The target is a thioesterase from Bacillota.

Target sequence: MDFTIKPNSQGEISEVVVLDNTAIKMGSGKSPVYATPALVALMENAAILACESQLPEGYNTVGIAINVKHLAATPIGLTVTAKATLVEQDRKKLSFKIEAFDDAGKVGEATHDRFIIESAPFLAKAEAKKDLKK

Starting nanobody, numbered sequentially along the chain: QVQLQESGGGLVQSGGSLRLSCAASRNISGFYIHGWYRQAPGNQRELVASIRGGGSPGYVDSVKGRFTISRDIAENTVYLQMNSLNPEDTAVYYCKGFYRGSGGAEQYWGKGTQVTVSS

Structure prediction before any mutation:
């Protein structure tokens, strides 16, 4: 079943930078600044918010690609905000442009693709891989 | 639908403490991020504390060391303990949750609770 998400749908989400989401803590660097993996997660959260409220019960999305540029560091105690905009839909594939900002300005941008899936069959197919072990 | 309800606001003297509660209307799992926001008259609503499920809390510098955000998963309630309050903390405080469940993903806002700090 195909669903049409409203063109240019947007999602926005913020979080405070803390030790646990820094590069040094997540193992992606030595600096106590907002980690690129944390930024990627926040950006995905923004894209999810841009689209999943428009899906019927039993459906969600999964991320299938993200290309991120982390352009500036954000220290502990500042806020990072991700803003995602749906820019294209091809059947079940949703394509987003995402920007991120801290208190001082732009800190990142990304392109991101998500795929609409039916939640239960998707999980069942993944779980079925356990039957391939011999 | 999930609804968030704040409580615990009120009038307090400078240097005092308040504990805000944010209860979900139903006991459901799925919240990924909670945040406390505040809005003083004439200002934009601003994030002051956030916490991911299972993660450490985070605070903006203006409240760090004075405010503590926490979650009680069993009661589906998020708290904001506010100590050493000063008049600049006067605002309406809102809780917000990023929820993802079987019916999609949504951010929910509480209706707000007034905190007034007198000098």
């Amino acid at each position: 079943m195909d669903f049409t998400i409203k063109p240019n749908s947007q999602g926005e989400i913020s979080e405070v930078v803390v030790l646990d989401n820094t590069a040094i803590k997540m193992g992606s660097g030595k600096s106590p600044v907002y980690a690129t993996p944390a930024l990627v997660a926040l950006m995905e959260n923004a894209a999810i918010l841009a689209c999943e409220s428009q899906l019927p019960e039993g459906y969600n999305t999964v991320g299938i690609a993200i290309n991120v540029k982390h352009l500036a560091a954000t220290p502990i105690g500042l806020t990072v905000t991700a803003k995602a905009t749906l820019v294209e839909q091809d059947r079940k594939k949703l394509s987003f442009k995402i920007e991120a900002f801290d208190d001082a300005g732009k800190v990142g941008e990304a392109t991101h693709d998500r795929f609409i899936i039916e939640s239960a069959p998707f999980l069942a197919k993944a779980e079925a891989k356990k039957d391939l072990k011999k | 639908q999930v609804q968030l309800q704040e409580s615990g606001g009120g009038l307090v003297q400078s240097g005092g403490s308040l504990r805000l509660s944010c209860a979900a209307s139903r006991n459901i799992s799925g919240f990924y991020i909670h945040g406390w926001y505040r809005q003083a008259p004439g200002n934009q609503r601003e994030l002051v504390a956030s916490i991911r499920g299972g993660g450490s809390p985070g605070y903006v510098d203006s409240v760090k060391g004075r405010f503590t955000i926490s979650r009680d998963i069993a009661e589906n309630t998020v708290y904001l303990q506010m100590n050493s309050l000063n008049p600049e903390d006067t605002a309406v405080y809102y809780c917000k949750g990023f929820y993802r469940g079987s019916g999609g993903a949504e951010q929910y806002w509480g209706k707000g609770t007034q905190v007034t700090v007198s000098s």

All structures and binding outcomes here are computed, not measured.

## Candidate 1

Mutating the binder's Tyr32 to Phe and Gln107 to Glu gives a candidate inferior to the starting design by the score. Tyr32 only grazes target Asn45, whereas Gln107 hydrogen-bonds to the backbone of target Glu12 and rests against target Leu49. Glutamate lacks the amide hydrogen-bond donor, a possible cause, but the mutant cannot be placed reliably.

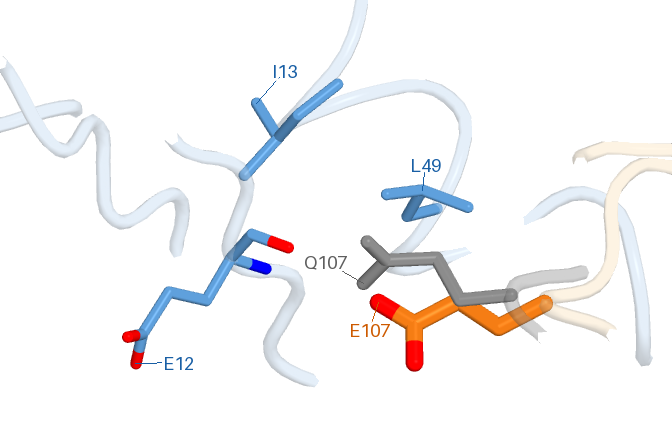
Gln107 to Glu near target Glu12, Ile13 and Leu49, with the old side chain gray, the new one orange and target residues blue. In every panel, a dashed line is a polar contact in that particular model; some don't hold up in repeat predictions, and the text doesn't count them.

## Candidate 2

Together, Ile33 to Pro, Arg52 to Leu and Gly103 to Ser are predicted to be strongly deleterious. Leucine cannot reproduce Arg52's salt bridge to target Glu15 or its hydrogen bond to target Asn45. Proline may also distort CDR1 where Ile33 meets target Ile13.

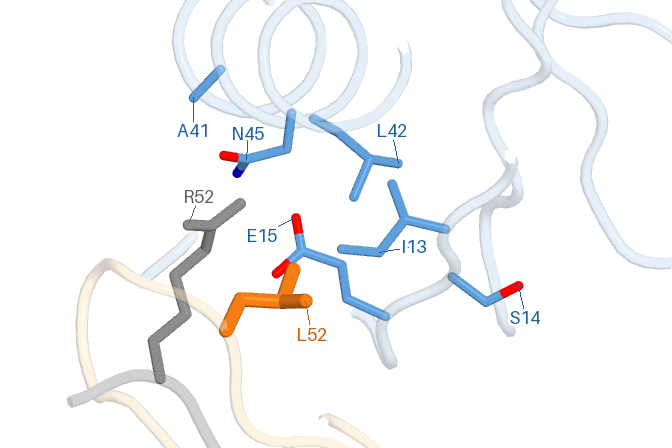
Arg52 to Leu, with target Glu15 and Asn45.

## Candidate 3

With Phe98 to Tyr, Gly103 to Thr and Glu106 to Gln, the binder is far inferior by the score. Phe98 originally occupies a mostly hydrophobic patch of target Ile13, Asn45, Ile48 and Leu49, while Glu106 lies against target Ser53. No dependable pose emerges to show which mutation is responsible.

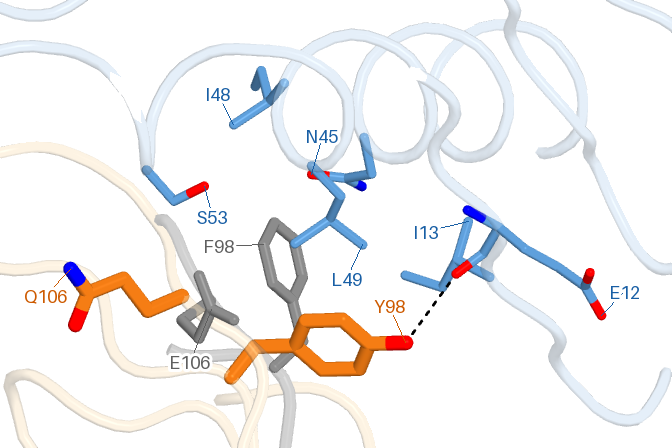
Phe98 to Tyr and Glu106 to Gln, with target Ile13, Leu49 and Ser53.

## Candidate 4

Gly55 to Thr, Phe98 to Arg and Gln107 to Ile are predicted to be highly deleterious as a set. Arginine would bring a charge into the nonpolar surroundings of Phe98, probably at a heavy desolvation cost, and isoleucine lacks Gln107's hydrogen-bonding amide.

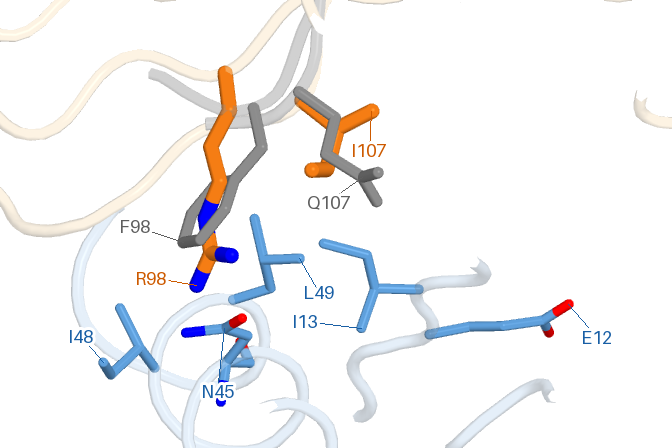
Phe98 to Arg and Gln107 to Ile, laid onto the earlier pose beside target Glu12, Ile13 and Leu49.

## Candidate 5

Changing Ser50 to Tyr, Ser56 to Arg and Pro57 to Arg leaves the design far inferior by the score. Ser50 hydrogen-bonds to the backbone of target Val16, and Ser56 to target Asp20. Much larger side chains probably prevent this close approach by CDR2.

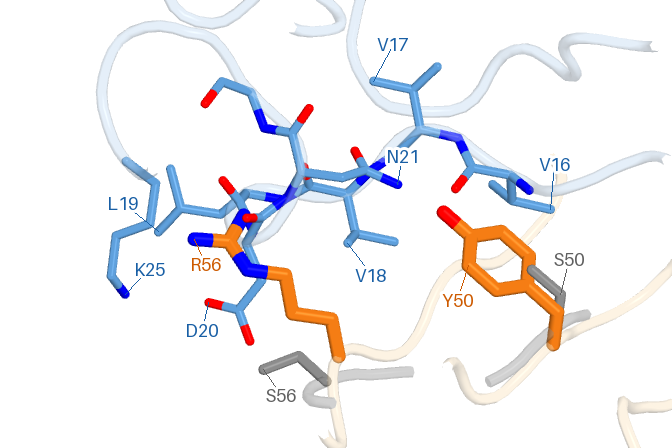
Ser56 to Arg and Ser50 to Tyr, overlaid on the earlier pose near target Val16, Val18 and Asp20.

## Candidate 6

The pair Phe98 to Tyr and Gly103 to Thr is predicted to be deleterious. This is candidate 3 without Glu106 to Gln, so that mutation is not needed for a loss, although it seems to deepen it there. Either the hydroxyl added at the hydrophobic patch or the branched residue at 103 could be the cause.

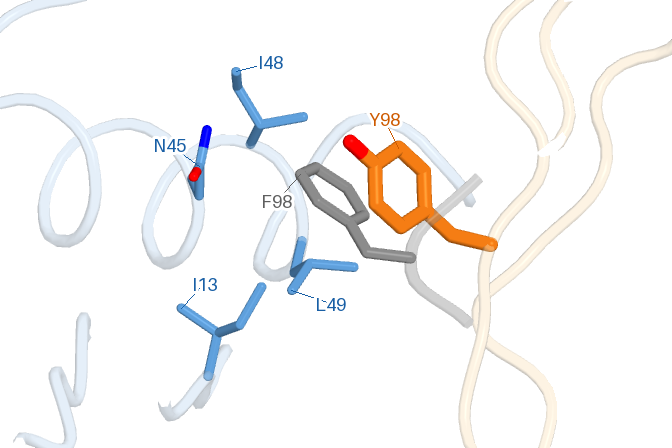
Phe98 to Tyr on the earlier pose, with target Ile13, Asn45, Ile48 and Leu49.

## Candidate 7

His34 to Phe, Gly53 to Ile and Phe98 to Asp yield a candidate that is inferior by the score. Neither His34 nor Gly53 consistently touches the target, so suspicion falls on trading Phe98's ring for a small, charged carboxylate among hydrophobic side chains.

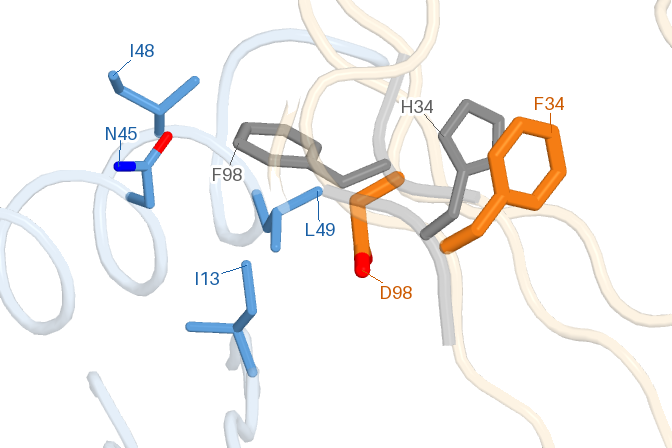
Phe98 to Asp and His34 to Phe, with target Ile13, Ile48 and Leu49.

## Candidate 8

For Phe31 to Leu, Arg52 to Leu and Glu106 to Gly, the prediction is strongly deleterious. As in candidate 2, target Glu15 loses its salt-bridge partner, a plausible shared cause. Glycine also removes the side chain that meets target Ser53, while Phe31 has no lasting contact to lose.

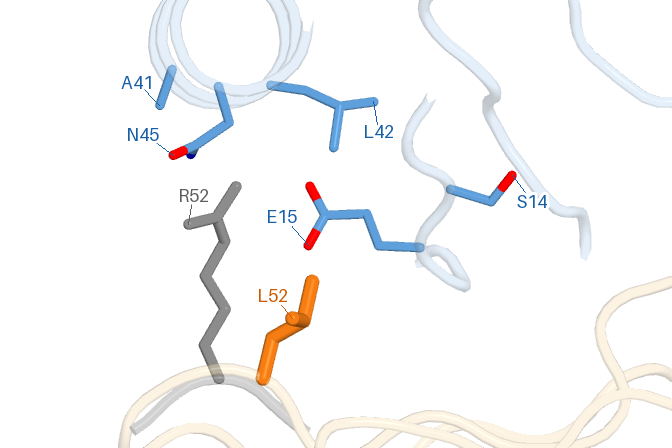
Arg52 to Leu beside target Glu15, Leu42 and Asn45.

## Candidate 9

Tyr59 to Ile with Gly103 to Thr is far inferior by the score, leaving the starting sequence as the best design so far. Both original residues only brush the target, so lost contacts do not explain the result. Every candidate with Thr103 has fared poorly, suggesting that CDR3 accommodates a beta-branched residue badly here.

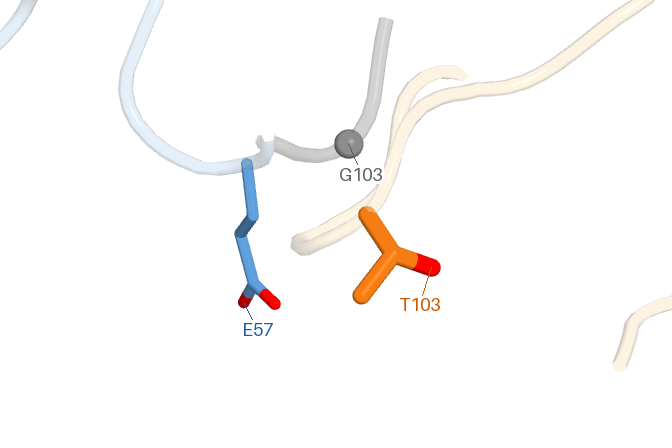
Gly103 to Thr, placed on the earlier pose near target Glu57.

## Candidate 10

Tyr59 to Ile, Gly103 to Gln and Glu106 to Gln make the binder far superior by the score, and all three are carried forward. Locally, little changes: Ile59 still skims target Val16 and Gly77, Gln103 grazes target Ser53, and Gln106 retains the packing against that serine.

Elsewhere, framework residues Leu47, Val60 and Asp61 gain contacts with target Thr79, Val16 and Gly77, respectively, while Ser102 loses its backbone hydrogen bond to target Gly58. The nanobody may be settling more fully onto its framework, but no single mutation can be credited.

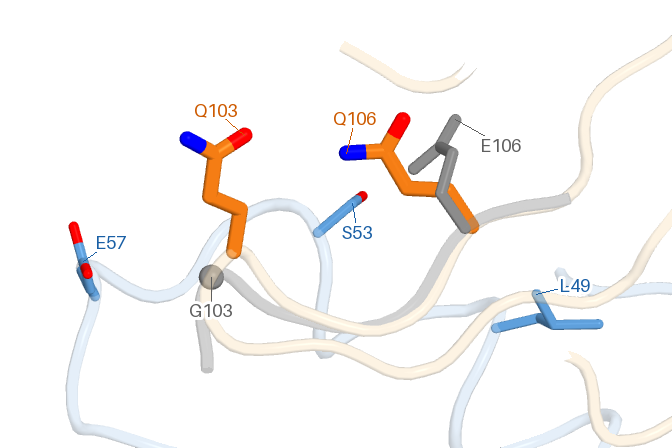
Glu106 to Gln and Gly103 to Gln, with target Leu49, Ser53 and Glu57.

## Candidate 11

Added to the best design so far, Tyr32 to Phe, Phe98 to Tyr and Ser102 to Ala are predicted to be beneficial and are kept. Phe32 packs against target Ile13 and Asn45, where Tyr32 had no stable contact. Tyr98 keeps target Ile13 and Leu49 but gives up Asn45, so tyrosine is acceptable in this setting. Ala102, like the serine before it, meets target Glu57.

The binder's Ala105 gains packing against target Ile48 and Leu49. The new nonpolar contacts may outweigh the loss of Gln107's interactions and of Ser56's packing against target Asp20.

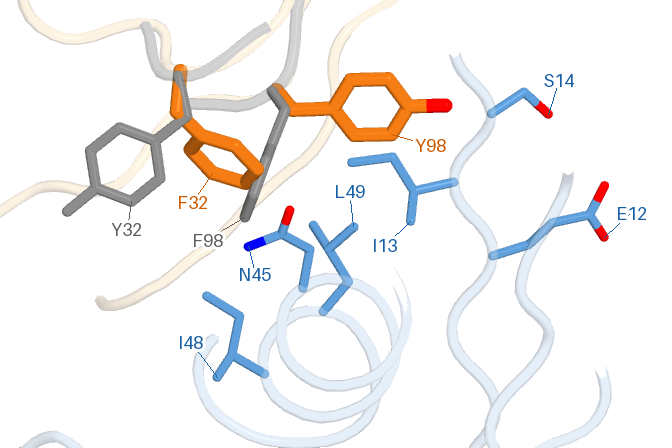
Phe98 to Tyr and Tyr32 to Phe, with target Ile13, Asn45 and Leu49.

## Candidate 12

Ile33 to Lys plus Ala105 to Val is far inferior by the score to the best design so far. Lysine would put a charge against target Ile13. Valine may be too bulky where Ala105 fits against target Ile48 and Leu49 and makes a backbone hydrogen bond to target Glu52. Without a trustworthy pose, both explanations remain tentative.

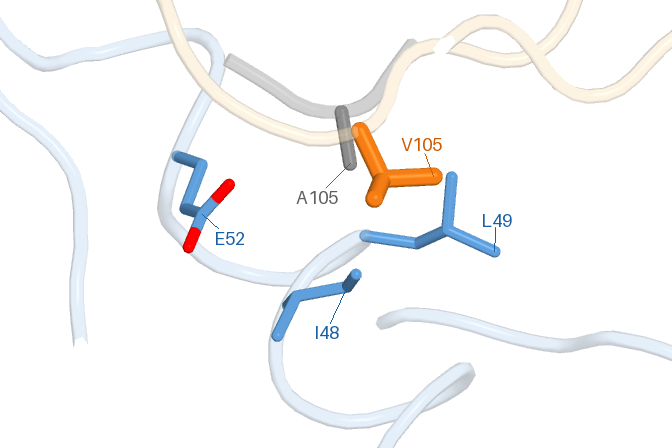
Ala105 to Val, superimposed on the earlier pose with target Ile48, Leu49 and Glu52.

## Candidate 13

Mutating Ser56 to Arg and Gly58 to Arg is predicted to be severely deleterious. Ser56 hydrogen-bonds to target Asp20, and the binder's Gly58 lightly touches target Val16 and Val18. Arginine could in principle pair with the aspartate but, as in candidate 5, there may be too little room along CDR2.

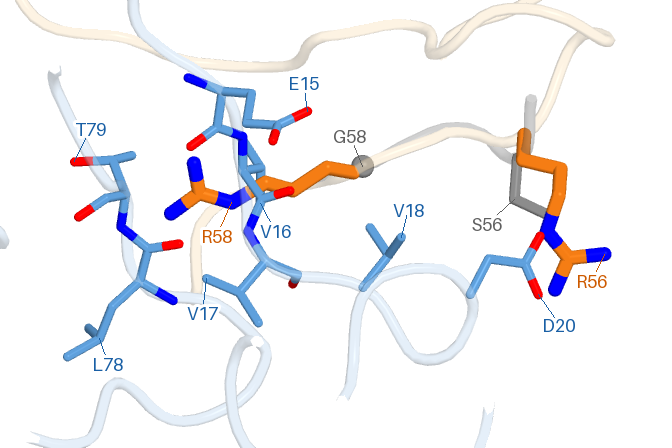
Ser56 to Arg and Gly58 to Arg on the earlier pose, near target Val16, Val18 and Asp20.

## Candidate 14

The combination of Ile59 to Trp, Tyr98 to Lys and Ala102 to Leu is far inferior by the score. Once again a charged residue replaces the ring that contacts target Ile13 and Leu49, a likely cost. The larger residues at 59 and 102 may also crowd target Gly77 and Glu57.

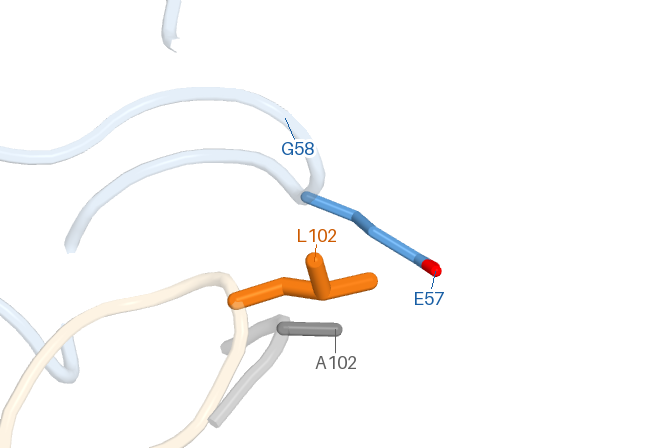
Ala102 to Leu, laid onto the earlier pose beside target Glu57 and Gly58.

## Candidate 15

Ile33 to Leu and His34 to Phe are predicted to be beneficial, and both are retained. Leu33 preserves the contact with target Ile13 and also reaches target Glu15, perhaps because its branch lies farther from the backbone. Phe34, like histidine, makes no consistent target contact, so any contribution is probably indirect. The two effects cannot be separated.

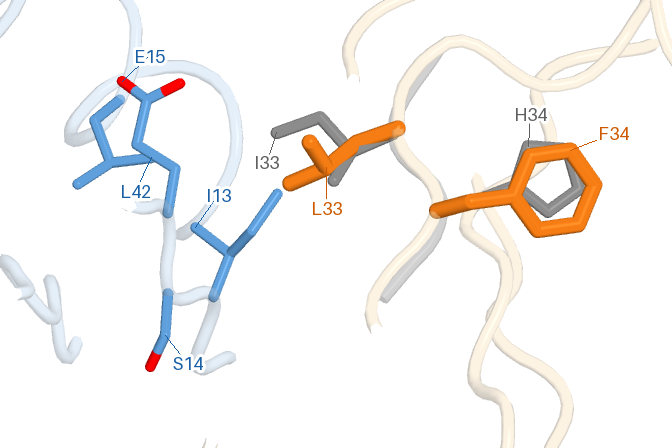
Ile33 to Leu and His34 to Phe, with target Ile13, Ser14, Glu15 and Leu42.

## What the predictions favor

Candidate 15 is the best overall, far superior to the start by the score and with a confidently predicted interface. It combines the mutations of candidates 10, 11 and 15.

Final sequence: QVQLQESGGGLVQSGGSLRLSCAASRNISGFFLFGWYRQAPGNQRELVASIRGGGSPGIVDSVKGRFTISRDIAENTVYLQMNSLNPEDTAVYYCKGYYRGAQGAQQYWGKGTQVTVSS

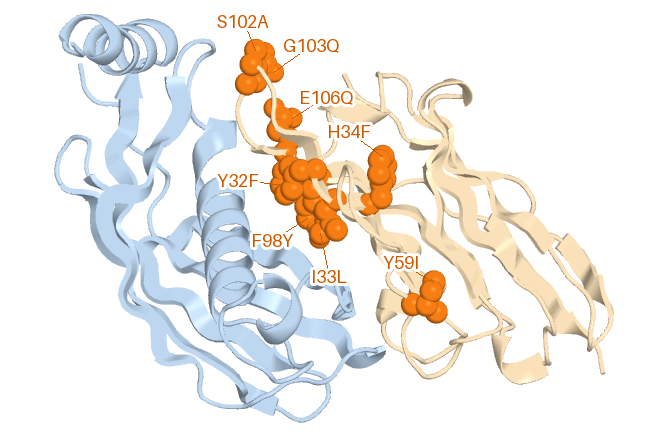
The final complex, with the target pale blue, the binder pale orange and side chains that differ from the start as orange spheres.

The predictions favor covering the target's Ile13, Ile48 and Leu49 with largely nonpolar side chains: aromatic rings at binder positions 32 and 98, an aliphatic residue at 33 and a small alanine at 105. Polar contacts flank this patch. Arg52 and Arg100 form salt bridges with target Glu15 and Glu52, while the small Ser50 and Ser56 hydrogen-bond to the target's Val16 backbone and Asp20. Framework residues Leu47, Val60 and Asp61 extend the interface across the target's strands.

The predictions disfavor charge at binder positions 33 and 98, leucine in place of Arg52, bulky residues at or near the CDR2 serines, and beta-branching at 103 or 105. Each warning rests on mutations made in combination, so it is most persuasive where the pattern recurs, as with charge at 98 and threonine at 103.